# Mutations in a nanobody directed at the chaperone Tir

A phenylalanine on a β-strand, with valines nearby and charged residues around them, marks the site examined here on the molecular chaperone Tir from Spirochaetota. The binder is a 113-residue nanobody. All structures and binding outcomes below are computed, not measured.

Target sequence: MNVERIERYLLALAVTYEKVSEDVWIINDPDKGLNQIVLFVDESLLTVRTKVMNYPVTDDKKSLRLFRELLQLNRDLVHGAYAIEDDYIILMDTLELETMDREELQASLDAIGLGLAEHYDRLKQFLPGHEQEA

Starting binder: EVQLVESGGGVVQPGGSLRLSCVASRITVRDRNMAWYRQTPGNQRDWLATILWFGRTDYADSVKGRFTVSRDNAKNTVYLQMNSLRPEDTALYYCRDFKYDYWGQGTLVTVSS

Computed backbone of the complex, before any changes:
């Protein structure tokens, strides 16, 4: 079963995770640079998803610079891509369940963790100011 | 420092409804993966429902179709709407933030037949 196979891979990779439903896992493994990474099954795919920042578009010039930066950073990623979803900038990957092996899952998680760590300095300049009140 | 405060528990007859609230401080529930659990004496906490930061919800089979998790960002509150309650739903109900593993103190639900 794909759910059992995914869990065997997570255990073999020794990542710290918690299963939060039959087909959803949250990885929270700071030592590996993986903070609140959500994995879930969507039809034939395993989706890997994490929030990079909350970014509602309010300044076209700043947003153009950010989106250009995100597209350039996508060239550096071995796996996954930055994307826009609603008011979020996310980093996501999709893996084909039928052909995925442990090494491909590891490569996806490694790329996401490394990308977030190496890209943080470039992206933090686009974080909203303190005027974003709760 | 972070606090989660559950409320809305009480005594209800079988088939009744309750809405539980989990009010958060020092975190923004919109940005968090949150869940509801329940516990009966002598047992581990059982997972019931999760609401992920991007809005996906997931439910345990025992409550699917009867319970609904949601949140109100303006009130910084996560809800558990419980319908068609059964005596086996009697438990102490907790909310949880997965990022820092914070738990509330719980709110008691008693379904008496």
């Amino acid at each position: 079963m794909n759910v059992e196979r995914i869990e065997r891979y997570l255990l073999a990779l020794a990542v710290t995770y918690e299963k939060v439903s039959e087909d959803v896992w949250i990885i929270n493994d700071p030592d590996k640079g993986l903070n609140q990474i959500v994995l879930f099954v969507d039809e034939s795919l395993l989706t890997v998803r994490t929030k990079v920042m909350n970014y509602p578009v309010t300044d076209d010039k700043k947003s153009l610079r950010l989106f250009r930066e995100l597209l350039q950073l996508n060239r550096d990623l071995v796996h996954g891509a930055y994307a826009i979803e609603d008011d979020y900038i996310i980093l996501m990957d999709t893996l084909e369940l039928e052909t995925m092996d442990r090494e491909e899952l590891q490569a996806s998680l490694d790329a996401i963790g490394l990308g977030l760590a190496e890209h943080y300095d470039r992206l933090k300049q686009f974080l909203p100011g303190h005027e974003q009140e709760a | 420092e972070v606090q989660l405060v559950e409320s809305g528990g009480g005594v209800v007859q079988p088939g009744g409804s309750l809405r539980l609230s989990c009010v958060a401080s020092r975190i923004t529930v919109r940005d968090r993966n949150m869940a509801w659990y329940r516990q009966t004496p002598g047992n581990q906490r059982d997972w019931l429902a999760t609401i992920l930061w991007f809005g996906r919800t997931d439910y345990a089979d025992s409550v699917k179709g009867r319970f609904t998790v949601s949140r109100d960002n303006a009130k910084n509150t996560v809800y558990l709407q419980m319908n068609s309650l059964r005596p086996e739903d009697t438990a102490l109900y907790y909310c949880r933030d997965f990022k820092y593993d914070y738990w509330g103190q719980g709110t008691l639900v008693t379904v008496s037949s």

Numbering runs sequentially along each chain and follows no antibody scheme. Every mutation is made in the binder and compared with the incumbent, the best design up to that point.

1. W53->F alters a CDR2 tryptophan that lies against target R49, T50, K51, Y88 and I90. The predicted binding outlook is positive. Phenylalanine keeps these neighbours and adds target V38, suggesting that the smaller ring fits better among them. This mutant becomes the incumbent.

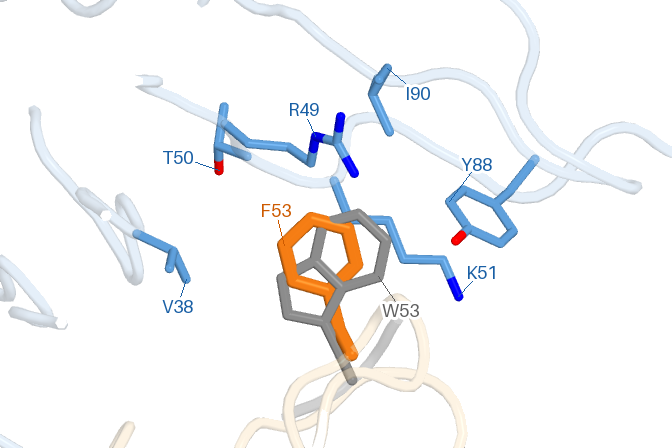
W53->F beside target V38, R49, T50, K51, Y88 and I90, with the old side chain gray, the new one orange and target residues blue. These views use one predicted model apiece and draw its polar contacts as dashes; the description keeps to bonds found in a majority of the models.

2. K99->F replaces a CDR3 lysine that touches target Q36 and hydrogen-bonds through its backbone to target N28. Predicted affinity falls sharply, and the incumbent stands. Both contacts survive and target N35 is added, so the contacts do not explain the loss, though a hydrophobic ring may suit these polar amides poorly.

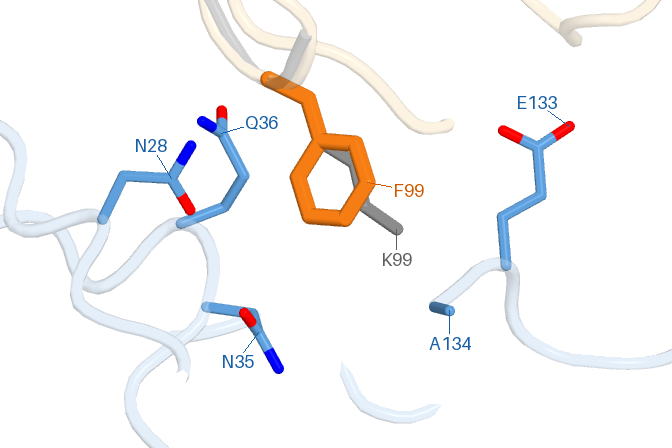
K99->F with target N28, N35, Q36, E133 and A134.

3. R96->H changes the CDR3 arginine that forms a salt bridge with target E18. The mutant is predicted to be strongly affinity-lowering and is dropped. Histidine only grazes E18, the binder shifts, and its F53 leaves target R49. Shorter and mostly uncharged, histidine probably cannot maintain an ion pair that helps position the binder.

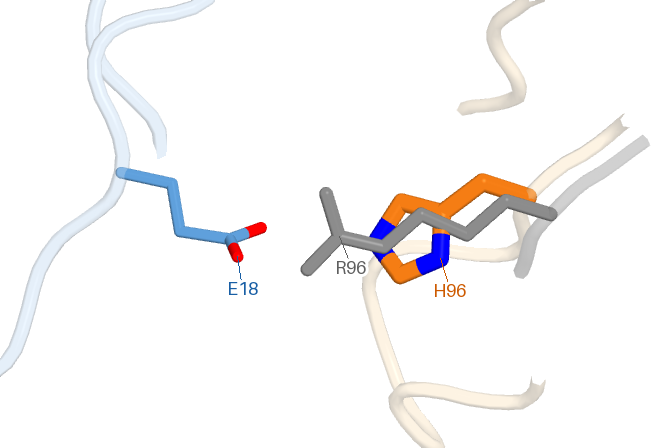
R96->H with target E18.

4. F54->E puts a carboxylate in place of a CDR2 ring resting on target V38, F40 and R49. The mutant loses much of its predicted affinity and is discarded. No reliable bound arrangement emerges. Although glutamate could in principle pair with R49, covering the hydrophobic V38 and F40 probably matters more.

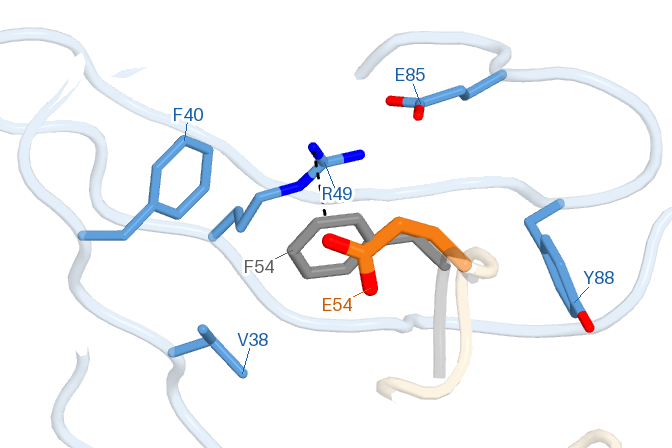
F54->E with target V38, F40, R49, E85 and Y88.

5. D58->K reverses the charge of a CDR2 aspartate that touches target S21 and sits near the like-charged target D23. With this mutation in the sequence, predicted affinity is lower, so aspartate stays. Lysine bridges to D23 and contacts target V24, but leaves S21, while binder R56 switches its salt bridge from D23 to target D42. The new ion pair seems to displace an existing one.

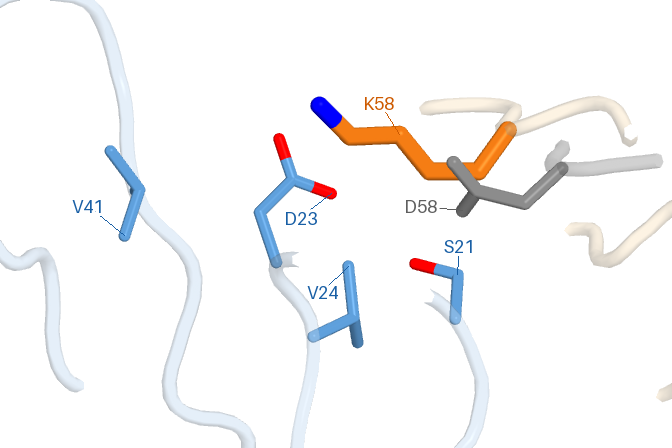
D58->K with target S21, D23, V24 and V41.

6. D58->E lengthens the same aspartate, beside target S21 and D23, by one methylene. The computed outlook for binding is favorable. Glutamate hydrogen-bonds to S21 and lies against target V20 and V24. Binder T50 also meets V20, while binder W47 leaves S21. The added reach apparently outweighs the persisting like charge near D23, and the mutant becomes the incumbent.

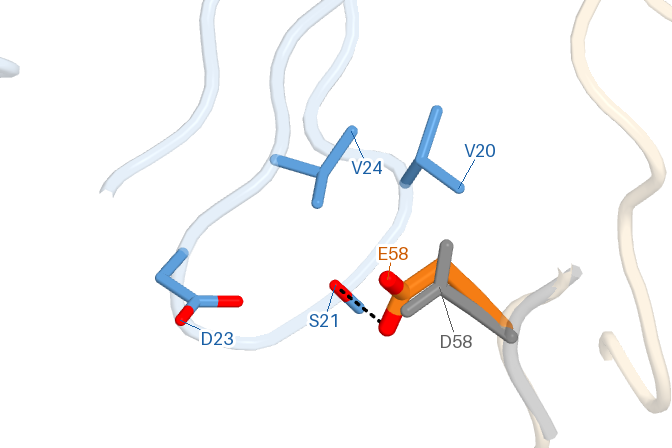
D58->E with target V20, S21, D23 and V24.

7. F54->Y adds a hydroxyl to the ring that covers target V38, F40 and R49. Modelled affinity drops steeply, and phenylalanine is retained. Tyrosine still touches V38 and R49 but no longer F40. As with glutamate, a polar group seems unwelcome here, and the hydroxyl may push the ring away from its aromatic partner.

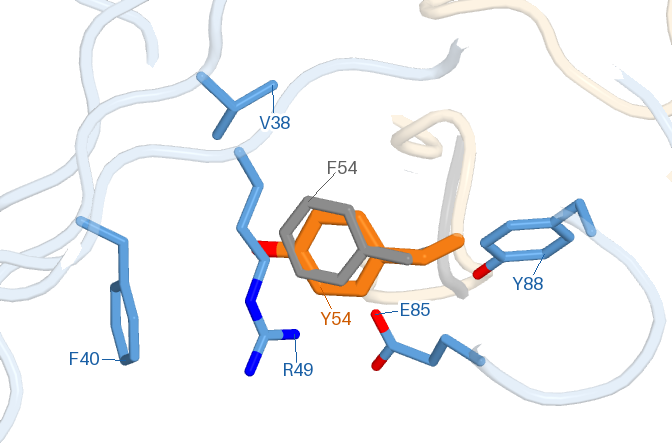
F54->Y with target V38, F40, R49, E85 and Y88.

8. E58->N substitutes a short, neutral amide for the glutamate that contacts target V20, S21 and V24. The prediction classes it as affinity-lowering, so E58 remains. Asparagine touches only S21, without the hydrogen bond, and binder T50 loses target V20. Removing the charge near target D23 does not compensate, which suggests that fit matters more than charge here.

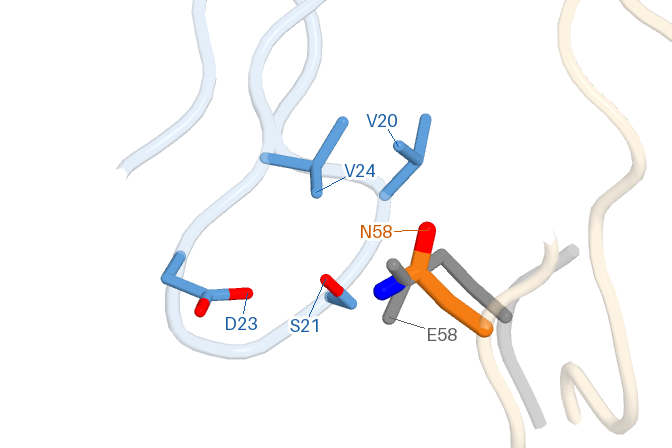
E58->N with target V20, S21, D23 and V24.

9. R56->I changes a CDR2 arginine whose steady contact in this incumbent is with target F40. The mutant loses a great deal of predicted affinity and is not kept. Isoleucine also touches F40, so the contacts alone do not account for the result. Arginine's positive charge, near the acidic target D23 and binder E58, may be what is missing.

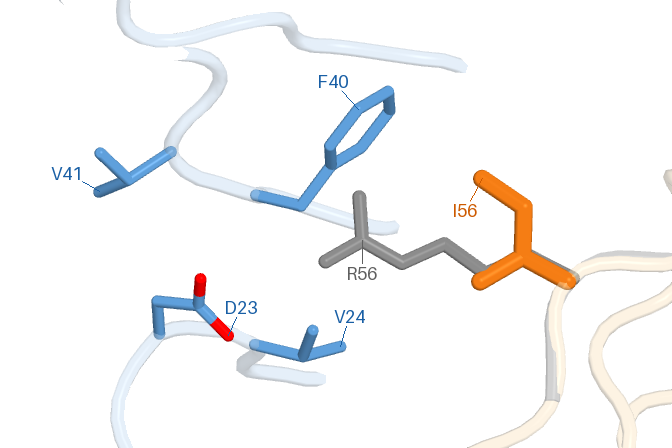
R56->I with target D23, V24, F40 and V41.

10. K99->F is now made in the incumbent carrying E58, where the lysine still contacts target N28 and Q36. Once the ring is in place, affinity is expected to be lower, and the incumbent holds. Phenylalanine touches target N35 and Q36, but this time the backbone hydrogen bond to N28 is lost. Its poor showing in both backgrounds suggests a mismatch with this polar patch.

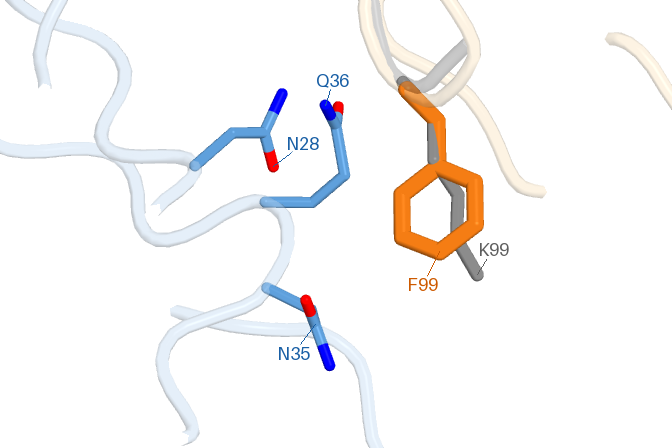
K99->F with target N28, N35 and Q36.

11. K99->Q removes the charge from that lysine next to target N28 and Q36. The predicted outlook is neutral, and K99 is kept. Glutamine preserves the backbone hydrogen bond and the Q36 contact, while binder D31 gains packing against target K51. A flexible, polar side chain appears sufficient, whether charged or not.

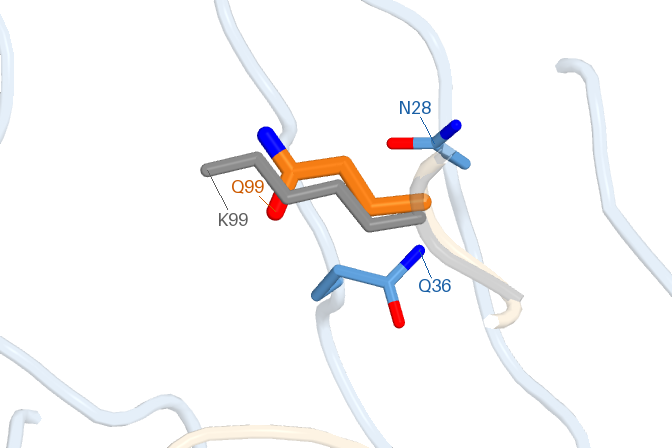
K99->Q with target N28 and Q36.

12. L52->V shortens a CDR2 leucine that rests against target V38. Computed affinity falls, and leucine stays. Valine still reaches V38, and binder W47 regains target S21, so the contacts offer no clear cause. The smaller, β-branched side chain may fill the space less well.

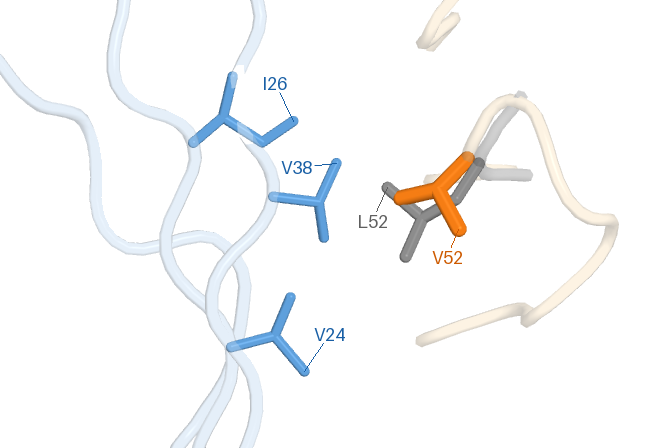
L52->V with target V24, I26 and V38.

13. N33->W enlarges a CDR1 asparagine that lies on target I26 and hydrogen-bonds to target Q36. The mutant is predicted to be severely affinity-lowering and is set aside. The binder cannot be placed on the target with confidence. An indole is probably too bulky for this space and unlikely to reproduce the amide's hydrogen bond.

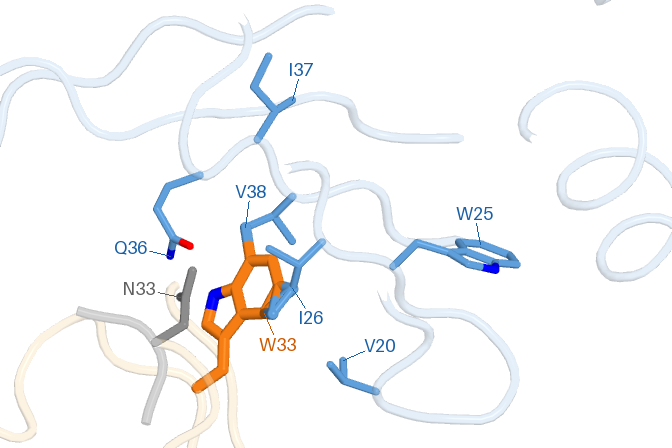
N33->W with target V20, W25, I26, Q36, I37 and V38.

14. F53->Y adds a hydroxyl to the ring among target V38, R49, T50, K51, Y88 and I90. The mutant loses predicted affinity, so F53 is retained. Tyrosine hydrogen-bonds to the backbone of K51, and its own backbone bonds to Y88, but packing against R49, Y88 and I90 disappears. Taken with tryptophan, this suggests that a compact, nonpolar ring fits best.

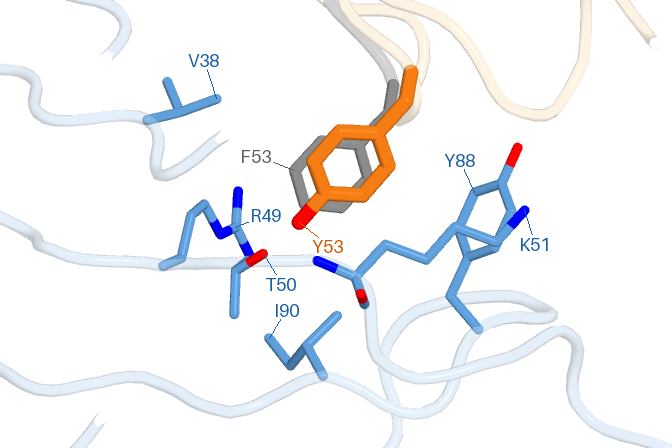
F53->Y with target V38, R49, T50, K51, Y88 and I90.

15. R56->Y places an aromatic ring where arginine meets target F40. With tyrosine there, modelled affinity is much lower, and the incumbent is unchanged. The F40 contact persists, and binder D31 and W47 gain hydrogen bonds to target N54 and the target V20 backbone, respectively. However, binder T50 loses V20 and binder E58 loses target V24. As with isoleucine, touching F40 seems insufficient without arginine's charge or shape.

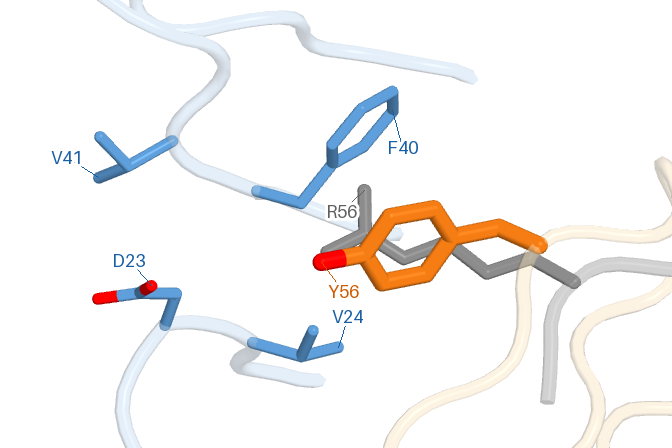
R56->Y with target D23, V24, F40 and V41.

16. N33->Q keeps the amide but lengthens the side chain that contacts target I26 and Q36. The predicted outlook is strongly negative, and N33 stays. As with tryptophan, no dependable binding arrangement is found. Even one extra methylene may overfill the space or carry the amide past Q36.

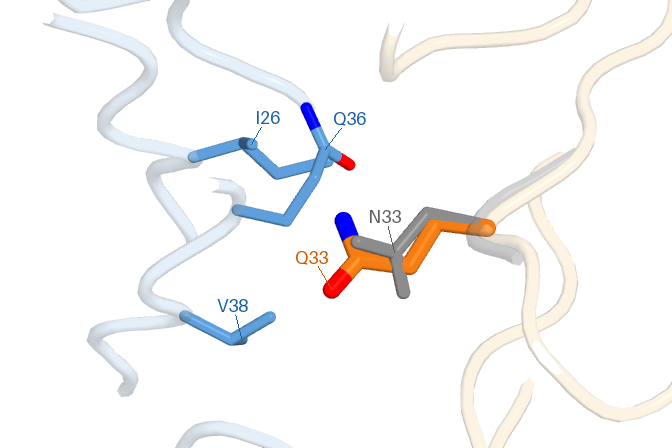
N33->Q laid onto the earlier design's pose, with target I26, Q36 and V38.

17. F98->Y adds a hydroxyl to a CDR3 ring lying against target E18 and I26. Predicted affinity rises, and the mutant becomes the incumbent. Tyrosine keeps both contacts and reaches target V20, which F98 also touched in the starting design. No new hydrogen bond appears, so the gain may reflect closer packing, with the hydroxyl tolerated beside the charged E18.

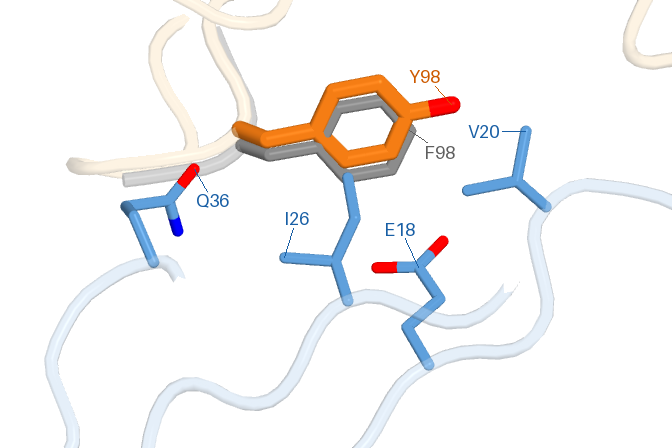
F98->Y with target E18, V20, I26 and Q36.

18. R56->G removes a side chain that, in this incumbent, both rests on target F40 and forms a salt bridge with target D23. The mutant is computed to be heavily affinity-lowering and is rejected. Glycine makes no lasting contact with the target. Together with isoleucine and tyrosine, this suggests that the position needs arginine's combination of length and charge.

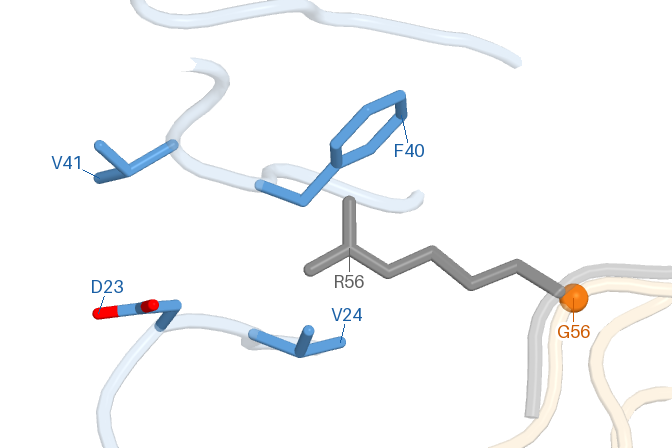
R56->G with target D23, V24, F40 and V41.

The best design overall carries W53->F, D58->E and F98->Y. Its predicted binding is far better than that of the starting nanobody, and its interface is modelled with confidence.

Final binder: EVQLVESGGGVVQPGGSLRLSCVASRITVRDRNMAWYRQTPGNQRDWLATILFFGRTEYADSVKGRFTVSRDNAKNTVYLQMNSLRPEDTALYYCRDYKYDYWGQGTLVTVSS

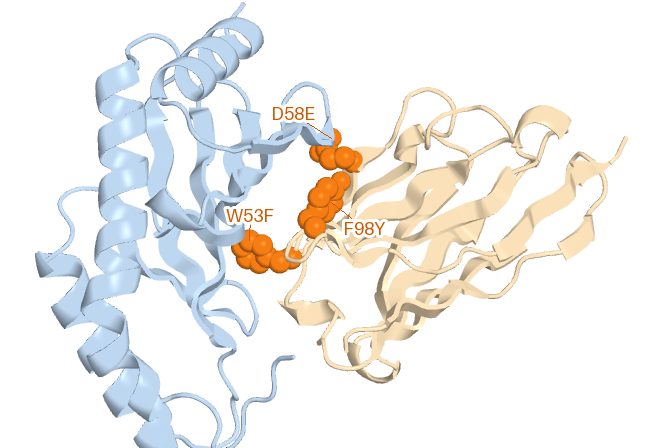
The final complex, with the target pale blue, the binder pale orange and the side chains that differ from the start as orange spheres.

## What the predictions favor against Tir

The predictions favor nonpolar cover from CDR2 over target V38, F40, R49 and I90. Phenylalanine does best at binder positions 53 and 54, and leucine is preferred to valine at 52. Added hydroxyls on those rings, tryptophan at 53 and an acid at 54 are best avoided. Tyrosine is favored over phenylalanine at binder position 98, where the ring lies on target E18, V20 and I26.

Around this core, the predictions favor precisely sized polar side chains. Binder R56 serves target D23 and F40, and binder R96 pairs with target E18; every tested replacement of either carries a large predicted cost. Binder position 33 calls for the short asparagine against target I26 and Q36, with nothing larger tolerated among those tried. Position 58 prefers glutamate, which spans target V20, S21 and V24, to a shorter residue or to lysine. Position 99 accepts lysine or glutamine but disfavors phenylalanine. The salt bridges from binder R30 to target D87 and from binder D31 to target K51 remain untested. Throughout, a new hydrogen bond or ion pair is not expected to help when it comes at the expense of established contacts.